Q: What surface of the target does the binder cover?

A: A patch of strands and adjoining loops on the bacterial large ribosomal subunit protein bL17, where exposed isoleucines lie among mostly positive side chains. The binder rests its first and third helices there. All structures and binding outcomes here come from computation, not experiment.

Q: The target sequence is: MRHKKDIKKLGRNKGHRKALMRNLAISLFTHEKIITTEAKAKQLRRVVERLITLGKKGDLSSIRRINSFLNNRDITRKVREIAERYNDREGGYTRIIKIGQRRGDGAKSVIITLI

The starting binder is: HSDEENRDRIVALLQALFKAATRYKNGEISEEEFLREARAYLRRIRRAKRRMGKDDYFDEVLQRVLDSFSGINADVVRELKRELQ

The two are predicted to dock like this:
């Protein structure tokens, strides 16, 4: 039985987490705002900001890396288009807005949005 | 209804609003159709948050959500903000 602390290092968890992050990234680039858990949003932020940085570079190698992750040509093209929005900005392409209350009662939903 | 149920209702209505905004930006619905749908969602959000008694907190969240829309006419965003008042 594997220790919970190692979920990032588990091959099975890594594959499922990558597929989850791919699907969440596709949704975020499609709608520019989505609702998910805070934990998933923090992880998704790192993924999406990396993809946007690649989109800003825009060379063939960077575009292939975007599509290698997304496996979706239409959304890869949309990442390129969205990245143009940020030509004058370095990082900070997303914002997380908490919907839940600070009581700690299990309200874990956040909005993650492109800026 | 409990605070959790009203929170779940607000989440679902926000998701619908985001999808409507996508349809509008993709040219699938008109600006008037988007305004009609979005106003209806926001009215229902306002009712749900009043039942929770947390108006100040959700007001700030909703204002930040509306301010963060891109590719939408500023007059349209202003109309939606009026719905929350």
């Amino acid at each position: 039985m594997r220790h919970k602390k190692d979920i990032k290092k588990l091959g099975r968890n890594k594959g499922h987490r990558k597929a989850l992050m791919r699907n969440l990234a596709i949704s975020l680039f499609t709608h520019e705002k989505i609702i998910t858990t805070e934990a998933k949003a923090k992880q998704l932020r790192r993924v999406v900001e990396r993809l946007i940085t690649l989109g800003k570079k825009g060379d063939l190698s960077s575009i292939r890396r975007i599509n290698s992750f997304l496996n979706n040509r239409d959304i890869t093209r949309k990442v390129r288009e969205i990245a143009e929005r940020y030509n004058d900005r370095e990082g900070g392409y997303t914002r997380i807005i908490k919907i839940g209350q600070r009581r700690g009662d299990g309200a874990k939903s956040v909005i993650i949005t492109l800026i | 209804h409990s605070d959790e149920e009203n929170r779940d209702r607000i989440v679902a209505l926000l998701q619908a609003l985001f999808k409507a905004a996508t349809r509008y930006k993709n040219g699938e619905i008109s600006e008037e159709e988007f305004l009609r749908e979005a106003r209806a969602y926001l009215r229902r959000i306002r009712r749900a948050k009043r039942r929770m008694g947390k108006d100040d907190y959700f007001d700030e969240v909703l204002q930040r959500v509306l301010d963060s829309f891109s590719g939408i006419n500023a007059d349209v965003v202003r109309e939606l903000k009026r719905e929350l008042q």

Each mutant is compared with the parent sequence, the best design so far. What does the binder edit Q15Y do?

A: Q15, in the first helix, lies against the target's I35. The mutant is predicted to bind far worse, and no reliable bound arrangement emerges. A tyrosine ring may be too bulky for this spot.

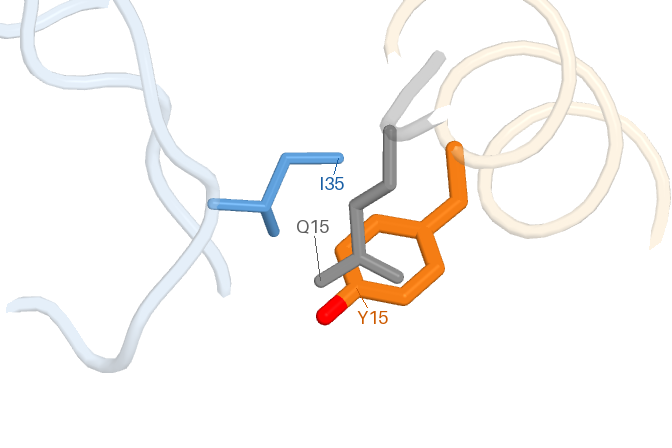
Q15Y beside the target's I35, with the old side chain gray, the new one orange and target residues blue. Here and below, any dashes link polar atoms that lie close in one sampled model; the text goes by what most predictions agree on, which may be fewer bonds.

Q: What about Y57P with S68H?

A: Both sit in the third helix. Y57 hydrogen-bonds to the target's K98 backbone and touches I99, while S68 hydrogen-bonds to the target's K33 through both side chain and backbone. Predicted binding is sharply reduced, and the binder's placement becomes uncertain. Proline could distort the helix and histidine could crowd K33, but their effects cannot be separated.

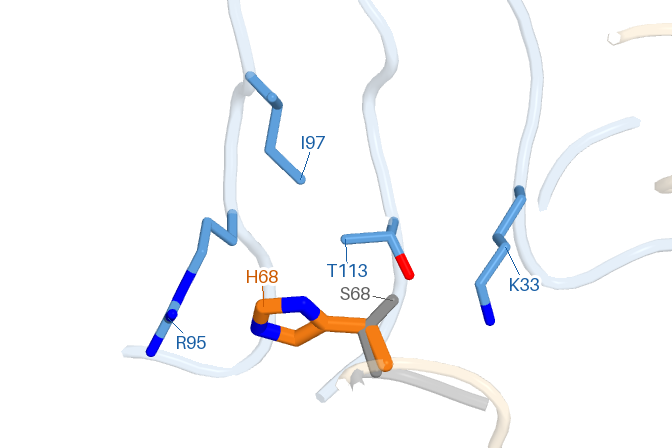
S68H with the target's K33, R95, I97 and T113.

Q: And E4D?

A: E4, early in the first helix, has no lasting contact with the target. This mutant scores above the parent sequence and replaces it. D4 lies against the target's R102 and R103 and hydrogen-bonds to the R103 backbone, while the binder's D8 gains a salt bridge to R102. The shorter acid may help this end of the helix settle against the positive loop.

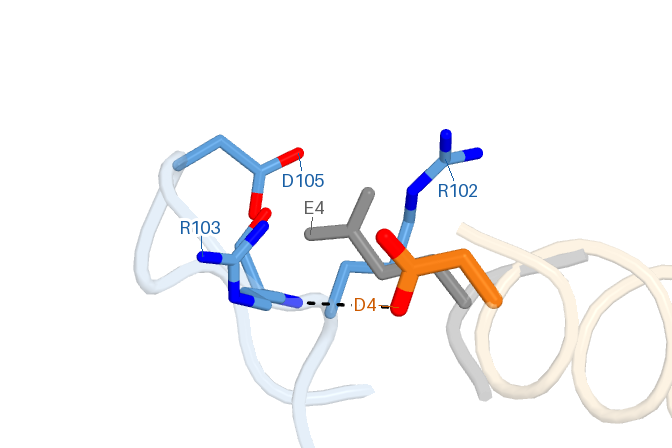
E4D with the target's R102, R103 and D105.

Q: How do F18Y and T22V fare together?

A: In the first helix, F18 packs against the target's K33, I35 and I111, and T22 touches and hydrogen-bonds to its H31. The pair scores far below the parent sequence, with no dependable docking. Tyrosine adds a hydroxyl to a largely nonpolar contact, and valine removes the one available to H31. Either could be costly.

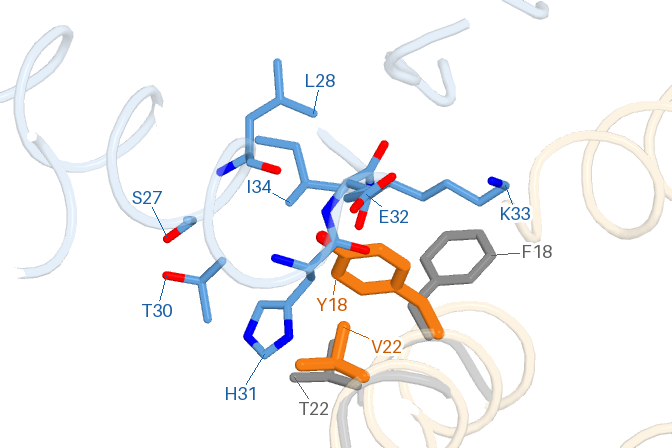
F18Y and T22V laid onto the earlier design's pose, with target residues including H31, K33 and I34.

Q: What happens with D8A and F69Y?

A: D8 has its salt bridge to the target's R102, and F69, in the loop after the third helix, leans on the target's K33. Predicted binding is essentially unchanged, so the parent sequence stays. A8 makes no stable contact, while Y69 still meets K33. The binder's S70 loses a hydrogen bond to the target's E32, and F18 gains contact with its I34. The salt bridge seems dispensable, at least in this combination.

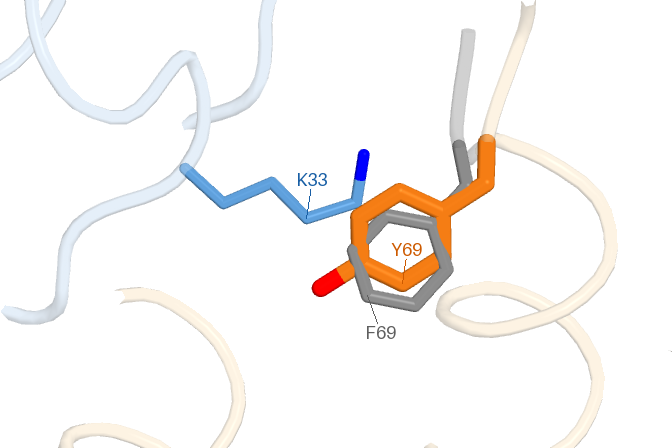
F69Y beside the target's K33.

Q: And K19R with F69L?

A: K19, in the first helix, only grazes the target's H31, and F69 rests on its K33. The mutant is predicted to bind much worse. Yet R19 packs against H31 and L69 still reaches K33, so the contacts do not explain the drop. An aromatic ring may matter at 69, though the arginine could equally be responsible.

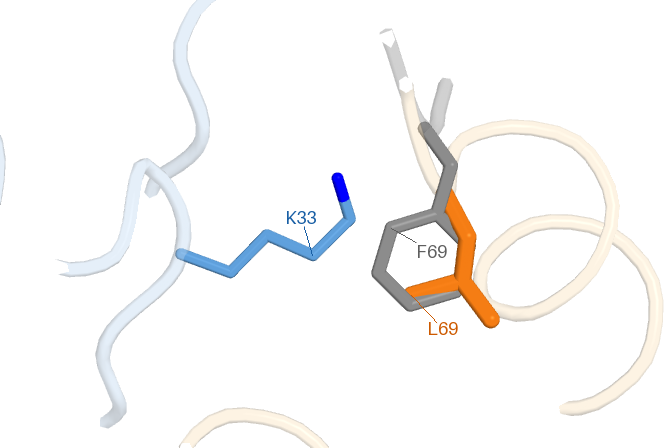
F69L beside the target's K33.

Q: What do K19D and S68M do?

A: K19 is only brushing the target's H31, whereas S68 is hydrogen-bonded to its K33. Predicted binding is greatly reduced, and the complex has no trustworthy arrangement. Methionine cannot reproduce serine's side-chain bond and needs more room, while aspartate is a poor helix former. Both may contribute.

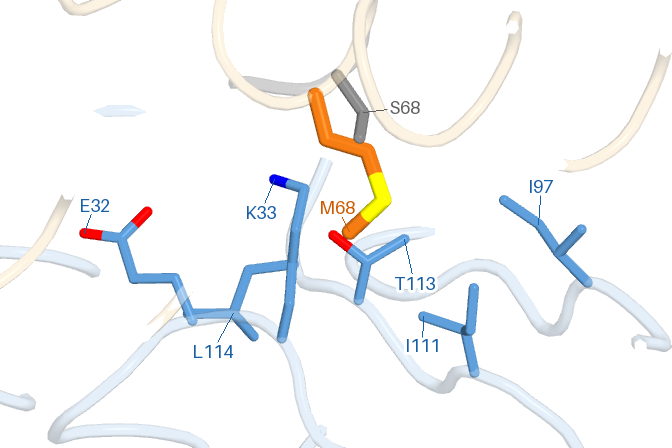
S68M laid onto the earlier design's pose, with target residues including K33, I97 and T113.

Q: How about F58Y with S70I?

A: F58, in the third helix, contacts the target's I99, and S70, in the following loop, hydrogen-bonds to its E32. This mutant is predicted to bind better, and both edits enter the parent sequence. Y58 hydrogen-bonds to the I99 backbone, and I70 packs against the target's R85 and I115. The new hydroxyl and the added nonpolar contact are both plausible reasons, but neither is isolated.

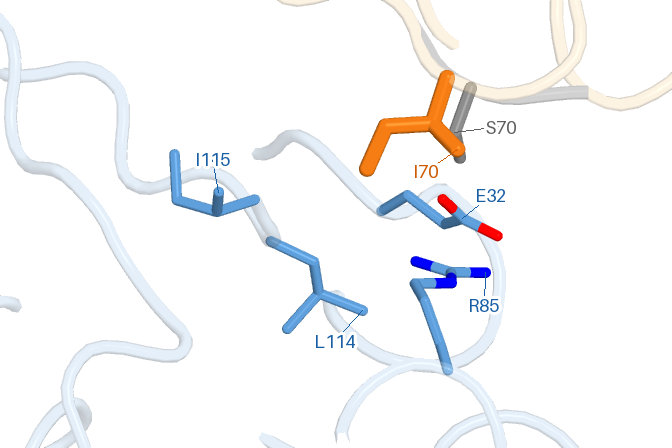
S70I with the target's E32, R85, L114 and I115.

Q: What comes of D4L and D8F?

A: D4 touches the target's R102 and bonds to its R103 backbone, and D8 pairs with R102. The mutant scores far below the parent sequence and finds no convincing position on the target. Replacing both acids with greasy side chains probably leaves this arginine-rich loop without a suitable partner.

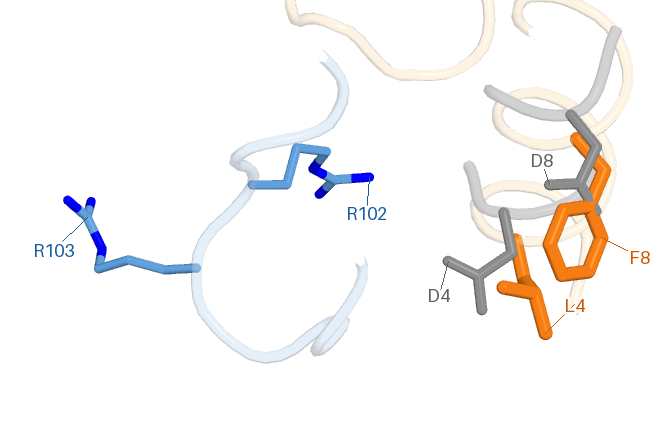
D4L and D8F with the target's R102 and R103.

Q: And S68Q alone?

A: S68 holds the target's K33 through side-chain and backbone hydrogen bonds. Predicted binding is heavily reduced. Q68 keeps only the backbone bond and presses against the target's T113, while the binder's R7 loses contact with the target's G100. This single edit suggests that the position needs serine's small size, its hydroxyl or both.

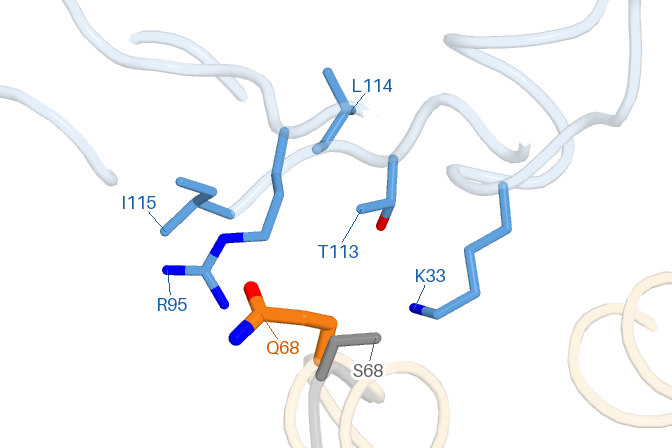
S68Q with target residues including K33, R95 and T113.

Q: What does Y57T do?

A: In the current parent sequence, Y57 hydrogen-bonds to the backbone of the target's K98 and G100 and touches I99. The mutant scores about level, and the edit is not kept. T57 makes no persistent contact, but the binder's D4 adds contacts with the target's R103 and G104, and F18 with its I34. These may compensate, or the tyrosine may contribute less than its bonds suggest.

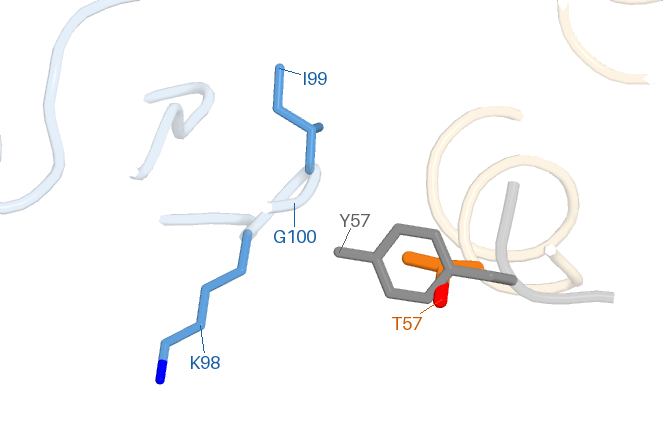
Y57T with the target's K98, I99 and G100.

Q: And D4E with R64Q?

A: D4 sits against the target's R102 and the R103 backbone. R64, in the third helix, packs on the target's I97, close to the like charge of R95. Predicted binding is about unchanged, so neither edit is adopted. E4 forms a salt bridge with R103, D8 loses its own with R102, and Q64 still touches I97. Relief of charge repulsion might offset giving up the aspartate, or both effects might be small.

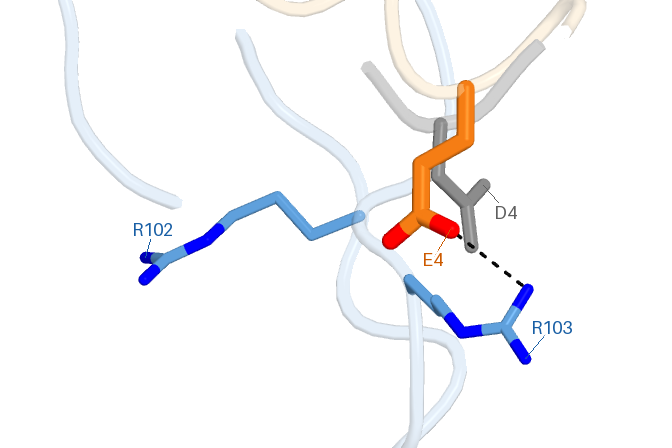
D4E with the target's R102 and R103.

Q: How do K19E and Y58Q turn out?

A: K19 skims the target's H31, and Y58 bonds to its I99 backbone. Together they are predicted to bind worse. E19 packs against H31, but Q58 has no stable partner, and the neighboring Y57 loses its bond to the target's K98. Removing the ring may loosen this part of the third helix, although the charge reversal at 19 could also matter.

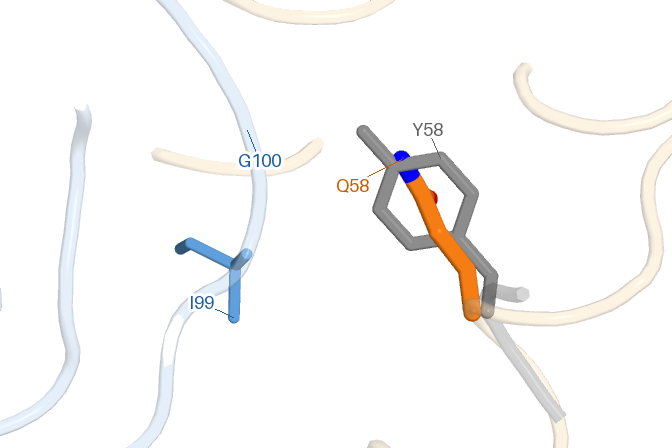
Y58Q with the target's I99 and G100.

Q: What about Q15G?

A: Q15 is packed against the target's I35. This mutant scores far below the parent sequence. G15 hardly reaches I35, and glycine's flexibility may also weaken the helix that carries several contacting residues.

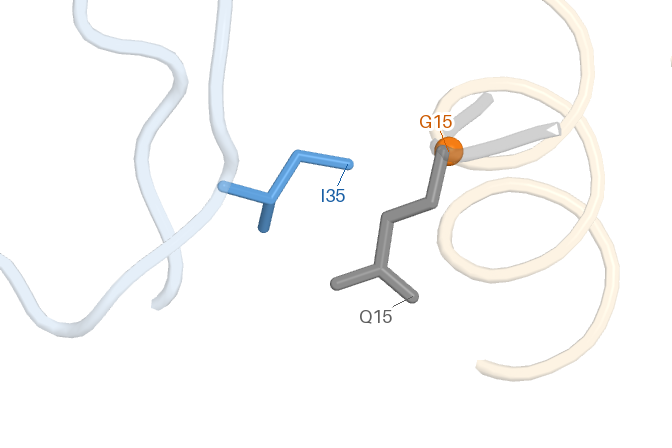
Q15G beside the target's I35.

Q: And D4E with L14F?

A: D4 contacts the target's R102 and R103, and L14, in the first helix, contacts its I35. Predicted binding is strongly reduced. F14 reaches the target's I35, I99 and I111, but E4 has no steady contact, D8 loses its salt bridge and Y58 its hydrogen bond. Since D4E is tolerated alongside R64Q, suspicion falls on the larger ring, which may nudge the binder out of position.

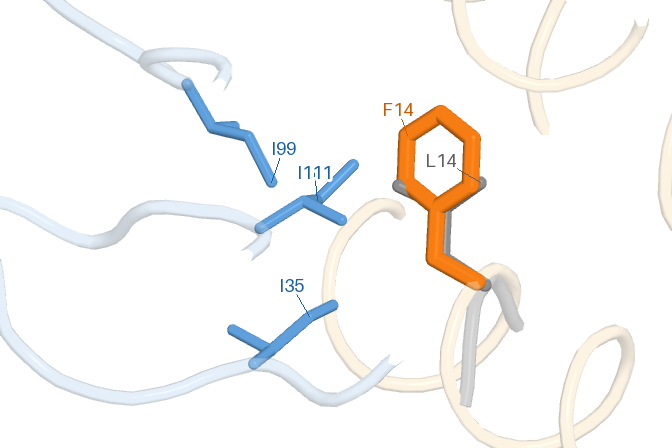
L14F with the target's I35, I99 and I111.

Q: What happens with V61T?

A: V61, in the third helix, now packs against the target's I99. The mutant is predicted to bind worse. T61 makes only glancing contact with the target's I97 and K98. Threonine is shaped much like valine, so the likely cost is putting a hydroxyl beside nonpolar side chains.

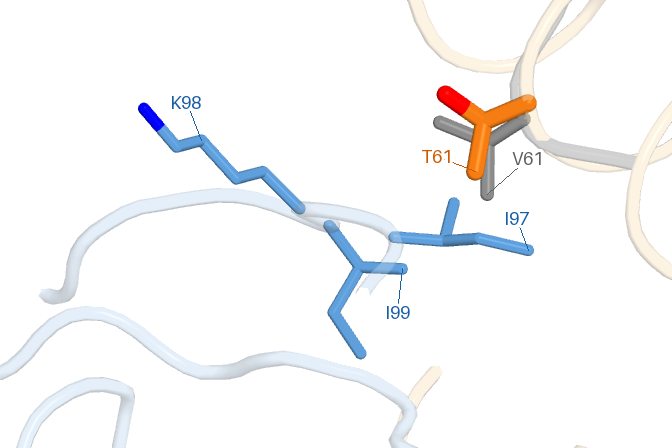
V61T with the target's I97, K98 and I99.

Q: How about N26K with S68N?

A: The binder's N26, in the first helix, just brushes the target's K78, and S68 is bonded to its K33. The pair scores below the parent sequence. K26 finds no lasting contact, and N68 retains only the backbone bond to K33. That fits a preference for serine at 68, though another positive charge on the binder may also be unwelcome.

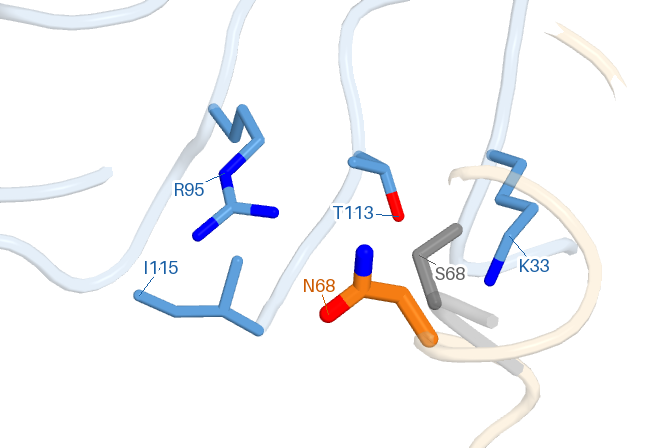
S68N with the target's K33, R95, T113 and I115.

Q: And R7F with Q15T?

A: R7, in the first helix, touches the target's G100 and Q101 and hydrogen-bonds to the Q101 backbone, while Q15 rests on its I35. Predicted binding is improved, and both edits are kept. F7 spreads across the target's G100, Q101, R102 and S109, T15 only grazes I35, and Y58 adds packing against the target's I99. The ring may cover this loop well while removing a positive charge near R102, but the credit belongs to the pair. Evidently, close contact between position 15 and I35 is not required in this combination.

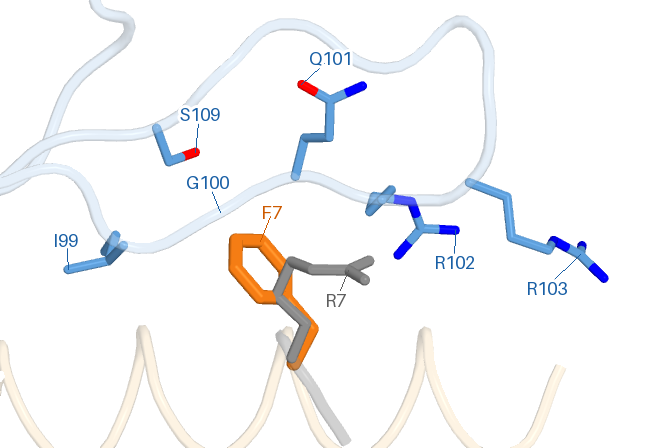
R7F with target residues including G100, Q101, R102 and S109.

Q: Which design is best overall?

A: The one carrying E4D, R7F, Q15T, F58Y and S70I. It is predicted to bind far better than the starting binder, and its modelled interface is confident.

Its sequence is: HSDDENFDRIVALLTALFKAATRYKNGEISEEEFLREARAYLRRIRRAKRRMGKDDYYDEVLQRVLDSFIGINADVVRELKRELQ

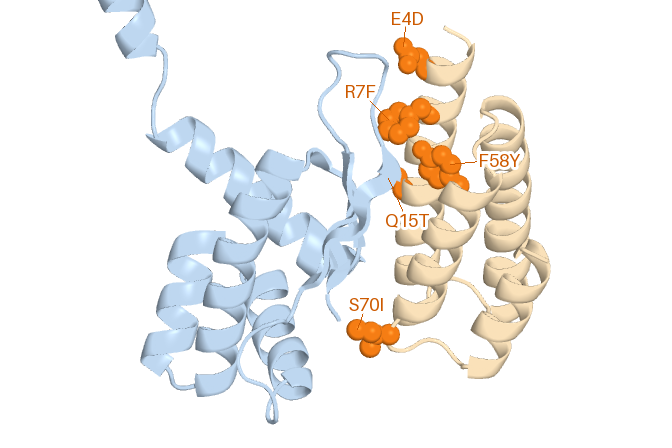
The whole final complex, with the target pale blue, the binder pale orange and side chains that differ from the start as orange spheres.

Q: So what does this target want from a binder?

A: The predictions favor a nonpolar center, with the binder's V11, L14 and F18 over the target's I35, valine at 61 near its I97 and I99, and a small serine at 68 bonded to its K33. At one edge, they favor an acid at 4, preferably aspartate, and phenylalanine at 7 against the target's loop from G100 to R103. At the other, the binder's T22 and K25 supply polar partners for the target's H31 and E32, an aromatic ring at 69 covers K33, and isoleucine at 70 meets R85 and I115. Tyrosine at 58 suits the target's I99 backbone. Support for the choices at 7, 58, 69 and 70 comes only from paired edits, and positions 8, 57 and 64 look more forgiving.

The predictions argue against larger residues at 68, tyrosine or glycine at 15, threonine at 61, replacing both acids at 4 and 8 with nonpolar residues, and combining F18Y with T22V. Extra bulk at 14 is also suspect, since touching more of the target does not by itself improve predicted binding.